Interviewer: The binder covers a surface of helices and loops, mixing nonpolar and charged side chains, on a two-component system response regulator from the bacterial candidate phyla.

The target sequence is MIATEVKILVVEDENIVAMDIKCMLMKLGYDVLGVVSNGEHAVKQAEIMSPDLILMDIIIKGSIDGIEAACRIRTKFKIPIIFLTAHSDQKTRQRAKMAEPNGYLLKPFHEAELDQVIKLSLGPKAN

The starting minibinder, our first reference, is QNYADLLSVEVKDDGVEVTFKGRKAEIKPKNKKRFENPREDLDRIAEIVKELVAEAKSEEEVEKYKREAAAYLARIYGESVEEFERRLEEKLNQ

Modelled complex:
């Protein structure tokens, strides 16, 4: 049995953070399809690359934030989304819940936490 | 409906909340010392900075990456950005 690599799109606008996440994912055996730094680009790349999962920072540069980007992606596709979040107020958390994400990951996080949230958010896959 | 639509995971300060088919459970973390090795983290982040700097197109981009890296390490350890700016600069000059 050969496991298919999980293909992940990373949406993060801080370059160092994005590269650190990419390195964690590669070390864990995930296929990083790309790193994008704004919400509009995230929507476009989700369509083009068809990732198995998206790691989406809630707060990113551009005309739409990560929550709005997630909503647009969920309208068109069945791609699991994990929000990357710092401590946020109740209003932001409520907005995030309306996007119905598959998980949340509080920054900063370890590699093991990232792996656990990804696996739980994808659910059972092929053997 | 696939399993991803039935499963939700939320990592919080004091644990992990898992929702499966509308039922919730909490898993409390055992260890709050998640980041204990500043030398290892500094080494890892310094290598990322070196990679980004090698492709930088201006001195402004180089300084931007250094500041981002120091700020990231400061957030991880709850320390001042200035402290990690010094540590990072020393590491990069080796």
């Amino acid at each position: 049995m050969i496991a298919t690599e999980v293909k992940i799109l990373v949406v993060e606008d801080e370059n160092i953070v994005a590269m650190d996440i990419k390195c964690m994912l590669m070390k864990l055996g995930y296929d990083v399809l790309g790193v994008v730094s704004n919400g509009e680009h995230a929507v476009k790349q989700a369509e083009i690359m068809s990732p198995d999962l998206i790691l989406m920072d809630i707060i990113i540069k551009g005309s739409i934030d990560g929550i709005e980007a997630a909503c647009r992606i969920r309208t068109k596709f069945k791609i699991p989304i994990i929000f990357l979040t710092a401590h946020s107020d109740q209003k932001t958390r409520q907005r995030a819940k309306m996007a119905e994400p598959n998980g949340y990951l509080l920054k900063p996080f370890h590699e093991a936490e990232l792996d656990q949230v990804i696996k739980l958010s994808l659910g059972p896959k092929a053997n | 409906q696939n399993y991803a639509d039935l499963l939700s995971v939320e990592v919080k300060d004091d644990g992990v909340e898992v929702t499966f088919k509308g039922r919730k459970a909490e898993i409390k973390p055992k260890n709050k010392k998640r980041f204990e090795n500043p030398r290892e983290d500094l080494d890892r982040i310094a290598e990322i900075v070196k990679e980004l700097v090698a492709e930088a197109k201006s001195e402004e981009e180089v300084e931007k990456y250094k500041r981002e890296a120091a700020a990231y390490l400061a957030r991880i350890y709850g320390e001042s950005v200035e402290e990690f700016e010094r540590r990072l600069e020393e590491k990069l000059n080796q």

How should we read the answers?

Designer: However plausible, these structures and binding effects are predictions, not measurements. Each mutant is compared with the reference, the best design so far. Edits name binder residues, and their contact partners belong to the target.

Interviewer: What about A4G and R34N? Ala4's backbone hydrogen-bonds to Asn102, while Arg34 bonds to Pro108 and His110 and pairs with Glu113.

Designer: Predicted affinity decreases. No reliable pose emerges, though asparagine cannot keep that salt bridge.

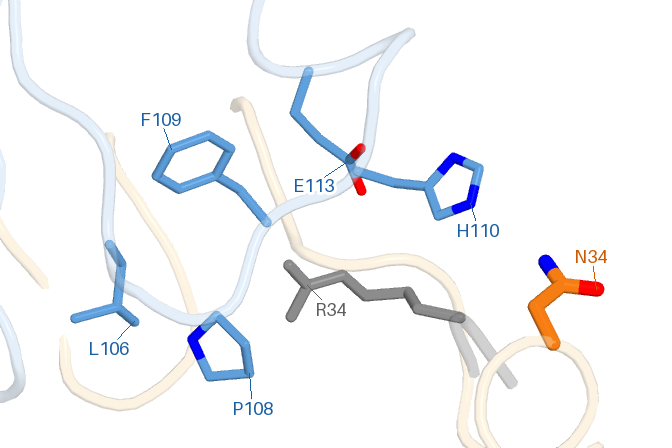
R34N near target Pro108, His110 and Glu113, with the old side chain gray, the new orange and target residues blue. The close-ups each come from a single predicted structure, whose polar contacts are dashed; the text follows the consensus of the predictions, so the two can differ.

Interviewer: And Y3M, V9S, V11L and E68H? Tyr3 touches Gly123 and Pro124, both valines pair with Tyr104's backbone, and Glu68 meets Asn15 and Ile16.

Designer: This mutant scores below the reference. The binder shifts, Met3 and Ser9 lose steady contact, and Leu11 moves to Gln116 and Leu120. Lost strand pairing may contribute.

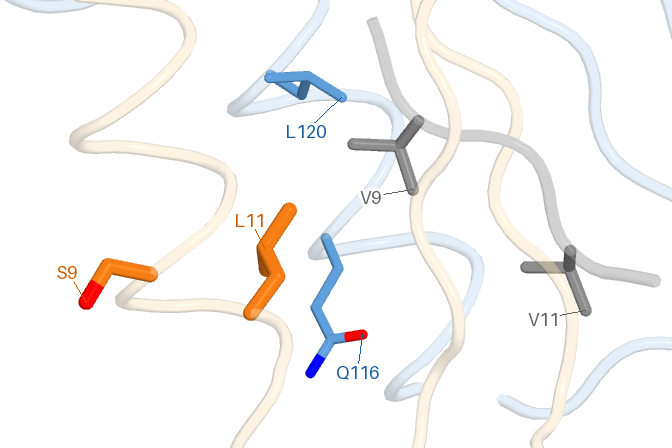
V11L and V9S near target Gln116 and Leu120, with the old binder overlaid on the new pose.

Interviewer: Suppose R34N comes with R44N, replacing the arginine that pairs with Asp20?

Designer: That is predicted to destabilize the complex greatly. The placement is uncertain, but removing both salt bridges is a plausible cause.

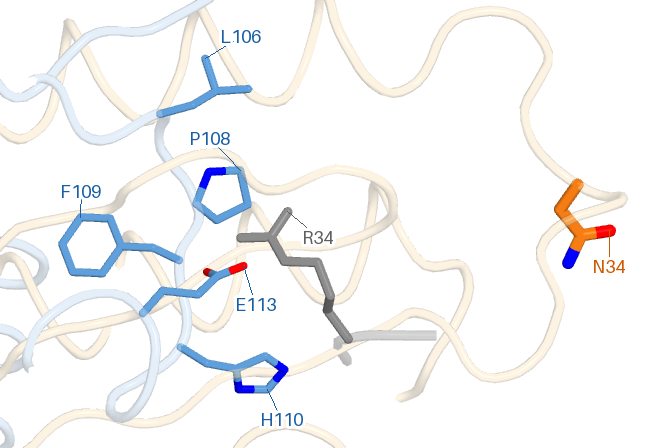
R34N overlaid on the earlier pose, near target His110 and Glu113.

Interviewer: What of L7Y, V11L, R34N and R44Y? Leu7 grazes Asn102, Leu120 and Gly123, and the others make the contacts already described.

Designer: By the model, binding is far less likely. No dependable pose separates the edits, although both arginines are again missing.

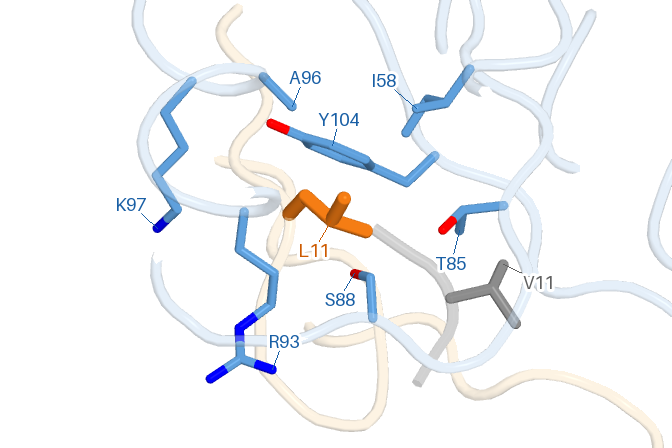
V11L overlaid on the earlier pose, near target Lys97 and Tyr104.

Interviewer: How about L52Y and K64R? Leu52 rests against Asn15, which Lys64 only brushes.

Designer: The pair is predicted to be deleterious. Tyrosine may be too bulky here, but no trustworthy structure confirms it.

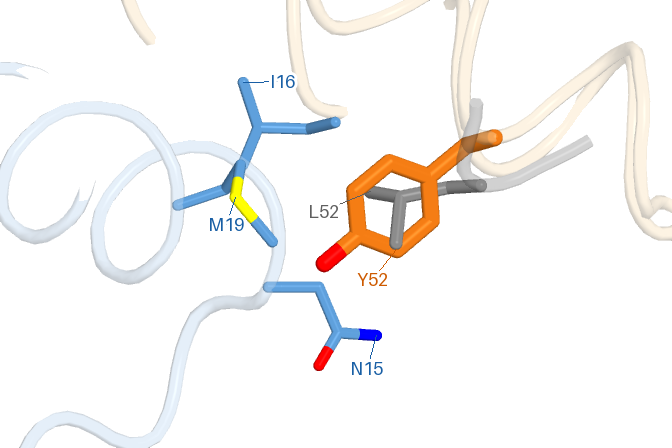
L52Y beside target Asn15, Ile16 and Met19.

Interviewer: Tyr72 covers Ile16 and Val17 and hydrogen-bonds to Asp20, while Arg75 pairs with Glu14. What do Y72N and R75L do?

Designer: Predicted affinity decreases sharply, with no clear binding arrangement. Losing both the ring and the charge pair may explain it.

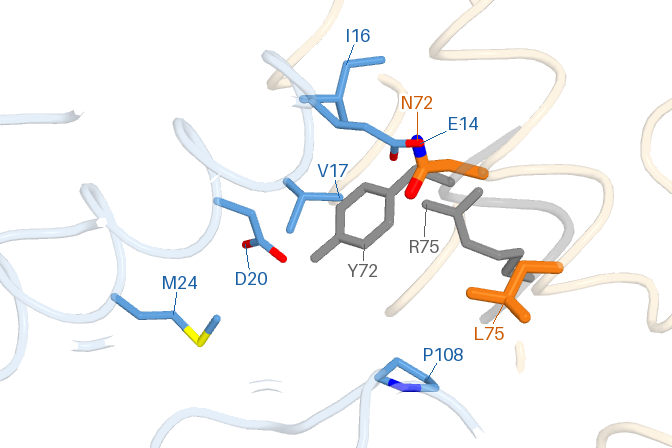
Y72N and R75L near target Glu14, Ile16, Val17 and Asp20.

Interviewer: And D13N, R44W, L52A and Y72R? The binder's Asp13 skims Leu106, and the others contact the helix bearing Asn15 and Asp20.

Designer: They score far below the reference. With several contacts altered and the pose unresolved, no single edit takes the blame.

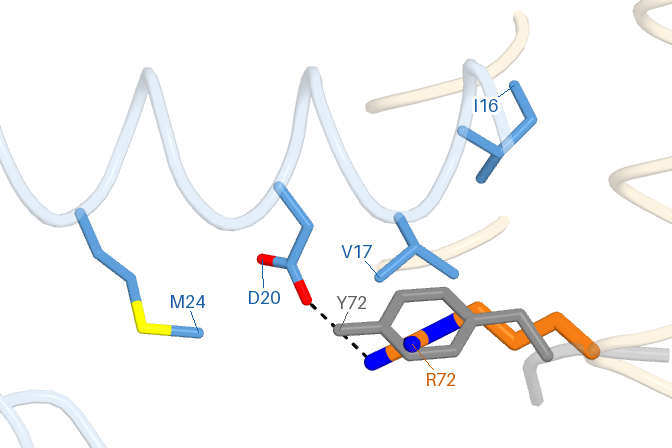
Y72R near target Ile16, Val17 and Asp20.

Interviewer: What about D41E and Y72Q? Asp41 has no lasting partner, while Tyr72 lies against that same helix.

Designer: Predicted affinity increases, making this the reference. The binder shifts, Glu41 hydrogen-bonds to His110, and Glu68 settles against Glu14 and Asn15, while Gln72 makes only glancing contacts. Glutamate's longer reach or the new seating may help.

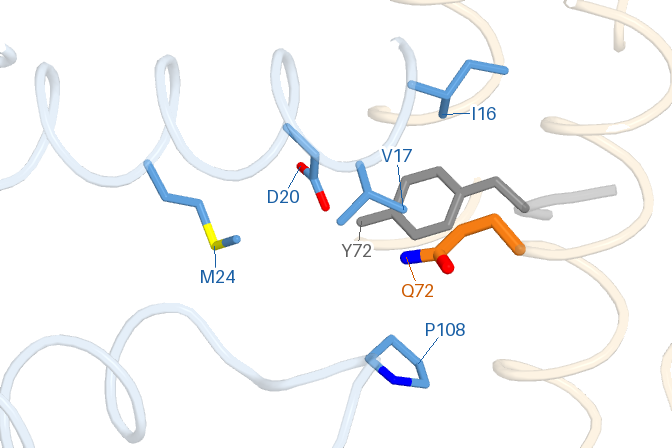
Y72Q near target Val17, Asp20 and Pro108.

Interviewer: Take F35L and R44H. Phe35 lies on Pro108, Phe109 and His110, and Arg44 now touches Met24 as well as Asp20.

Designer: Together they are predicted to be strongly deleterious. The pose is doubtful, but short, mostly neutral histidine probably cannot sustain the salt bridge.

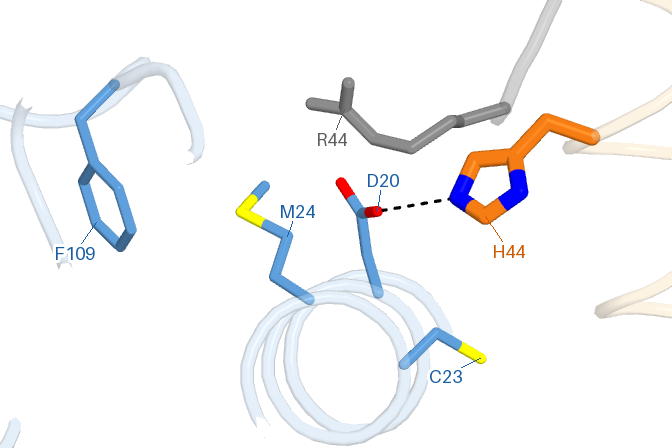
R44H near target Asp20 and Met24.

Interviewer: And Y65S with A69K? Tyr65 leans on Asn15, and Ala69 just reaches Ile16.

Designer: The mutant is much less likely to bind, by the model, and lacks a settled pose. Serine may leave a gap, or lysine may crowd the target.

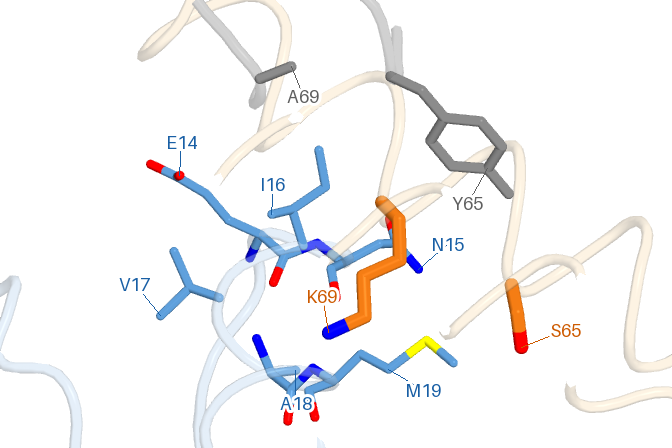
Y65S and A69K overlaid on the earlier pose, near target Asn15 and Ile16.

Interviewer: What happens with N37E and P38F, where neither original residue holds a contact?

Designer: They are predicted to stabilize the complex, and both carry forward. Glu37 hydrogen-bonds to His110, and Phe38 covers Pro108, Phe109 and His110, partly taking over from the binder's Phe35. An aromatic ring probably suits this loop, and removing proline may steady the binder's helix.

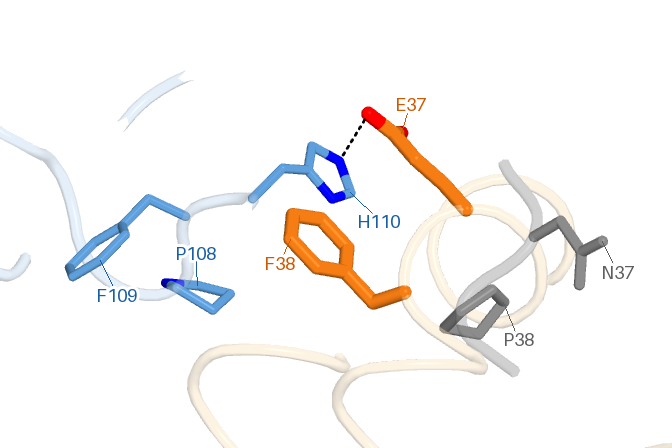
P38F and N37E beside target Pro108, Phe109 and His110.

Interviewer: Then F38Y and E41S, changing that ring and Glu41's link to His110?

Designer: The predicted effect is neutral, so the reference stays. Tyr38 hydrogen-bonds to Pro108's backbone, perhaps offsetting the bonds to His110 lost at positions 37 and 41.

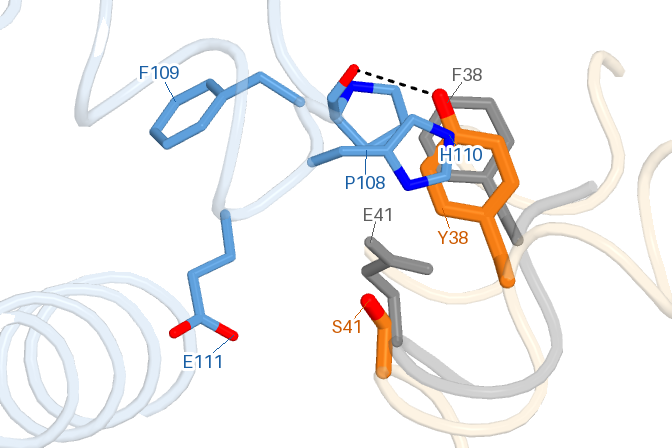
F38Y and E41S beside target Pro108 and His110.

Interviewer: What if F38Y accompanies E68K? Glu68 lies against Glu14 and hydrogen-bonds to the backbone of Asn15 and Ile16.

Designer: Predicted affinity decreases steeply, and no convincing pose remains. Since the previous mutant tolerates F38Y, suspicion falls on lysine, which cannot accept hydrogen bonds from backbone amides.

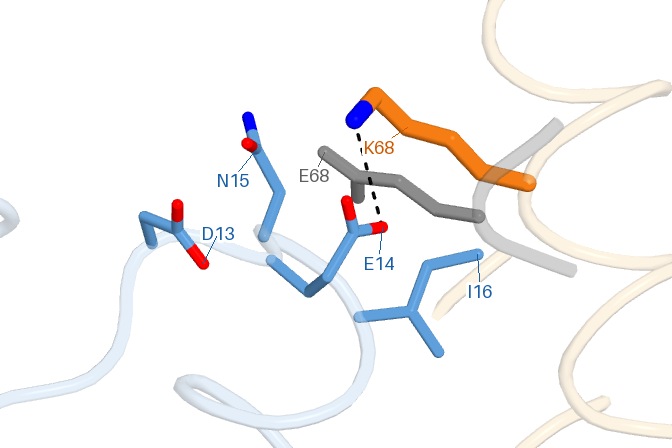
E68K near target Glu14, Asn15 and Ile16.

Interviewer: How do E41V and A71Y fare? Glu41 bonds to His110, and Ala71 grazes Glu14.

Designer: Predicted affinity is essentially unchanged, and neither is kept. Both new residues touch the target only lightly. The bonds to His110 disappear, possibly balanced by added contacts from Arg44 to Asp20 and Glu68 to Asn15.

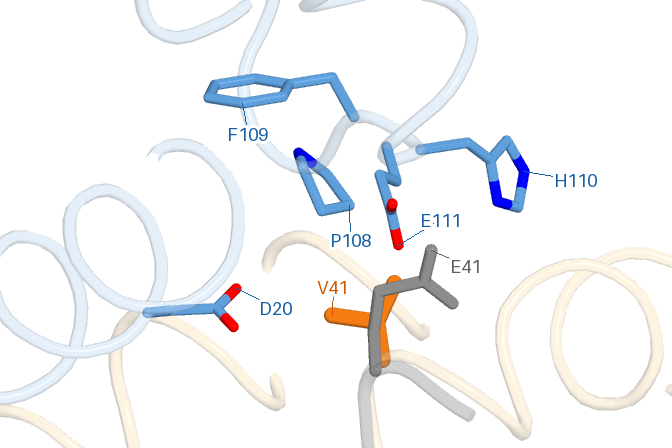
E41V near target Asp20, Phe109 and His110.

Interviewer: And Y65E with E68L, replacing residues that both meet Asn15?

Designer: This scores far below the reference. Glu65 hydrogen-bonds to Asn15 and Leu68 still touches Glu14 and Ile16, but position 68's backbone bonds vanish, a likely cost. Glu37 also loses its bond to His110, and Leu52 leaves Asn15.

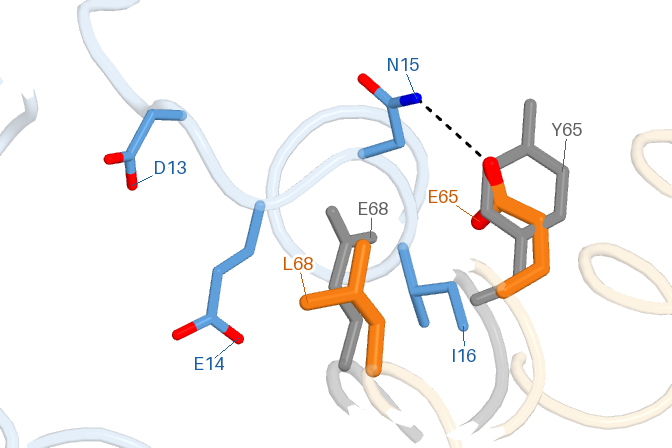
E68L and Y65E beside target Glu14, Asn15 and Ile16.

Interviewer: What of I48L and A71G? Ile48 nestles against Ile16, Met19 and Asp20, while Ala71 brushes Glu14.

Designer: They are predicted to destabilize the complex. Leu48 keeps Met19 and Asp20, but both it and the binder's Ile45 lose Ile16. Isoleucine's branching may fit better, and glycine, now without a partner, may loosen the helix.

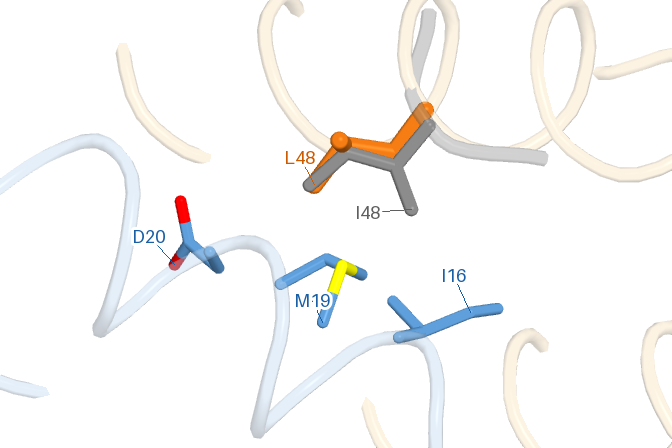
I48L beside target Ile16, Met19 and Asp20.

Interviewer: Consider D5G, N31D, I45L and E68D. Loop residues Asp5 and Asn31 have no regular partners, Ile45 touches Ile16, and Glu68 holds the backbone at Asn15 and Ile16.

Designer: The set is predicted to be beneficial and becomes the reference. Gly5 and Asp31 remain unengaged, Leu45 keeps Ile16, and Asp68 retains the bond to Asn15's backbone. Lys64 gains a bond to the backbone of the target's Asp13, while Phe38 leaves Phe109. The shorter acid may let the helix sit closer, but no edit is isolated.

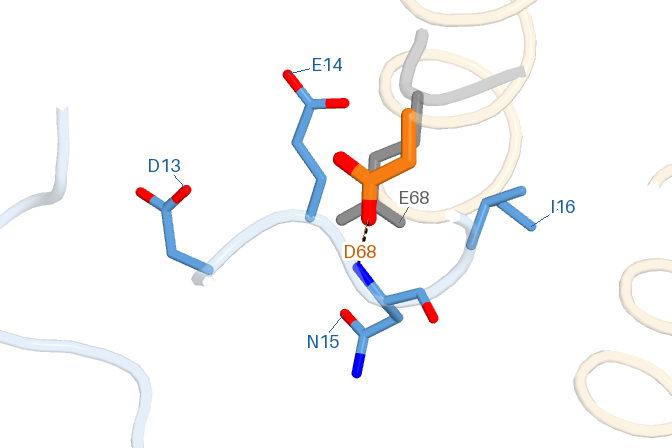
E68D near target Asp13, Glu14, Asn15 and Ile16.

Interviewer: Which design comes out best?

Designer: That one, which scores far above the start. It carries D5G, N31D, N37E, P38F, D41E, I45L, E68D and Y72Q.

Its sequence is QNYAGLLSVEVKDDGVEVTFKGRKAEIKPKDKKRFEEFREELDRLAEIVKELVAEAKSEEEVEKYKRDAAAQLARIYGESVEEFERRLEEKLNQ

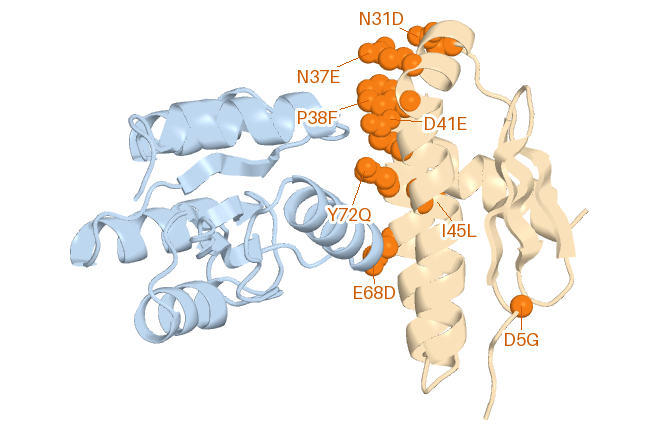
The final complex, with the target pale blue, the binder pale orange and side chains that differ from the start as orange spheres.

Interviewer: So what does this target want from a binder?

Designer: The predictions favor two helices gathered around the target's Asn15 and Ile16, with aliphatic side chains at binder positions 45, 48 and 52 and tyrosine at 65. They favor an acid at 68 to accept backbone hydrogen bonds, and arginines at 44 and 75 facing Asp20 and Glu14. An aromatic ring at 38 suits the target loop from Pro108 to His110. Glutamates at 37 and 41 reach His110, although those bonds appear replaceable, and position 72 can manage with glutamine.

Because the edits come in groups, the cautions are inferences too. The predictions argue against replacing the binder's Arg44, putting a basic or nonpolar residue at 68, or greatly changing the side chains at 52 and 65.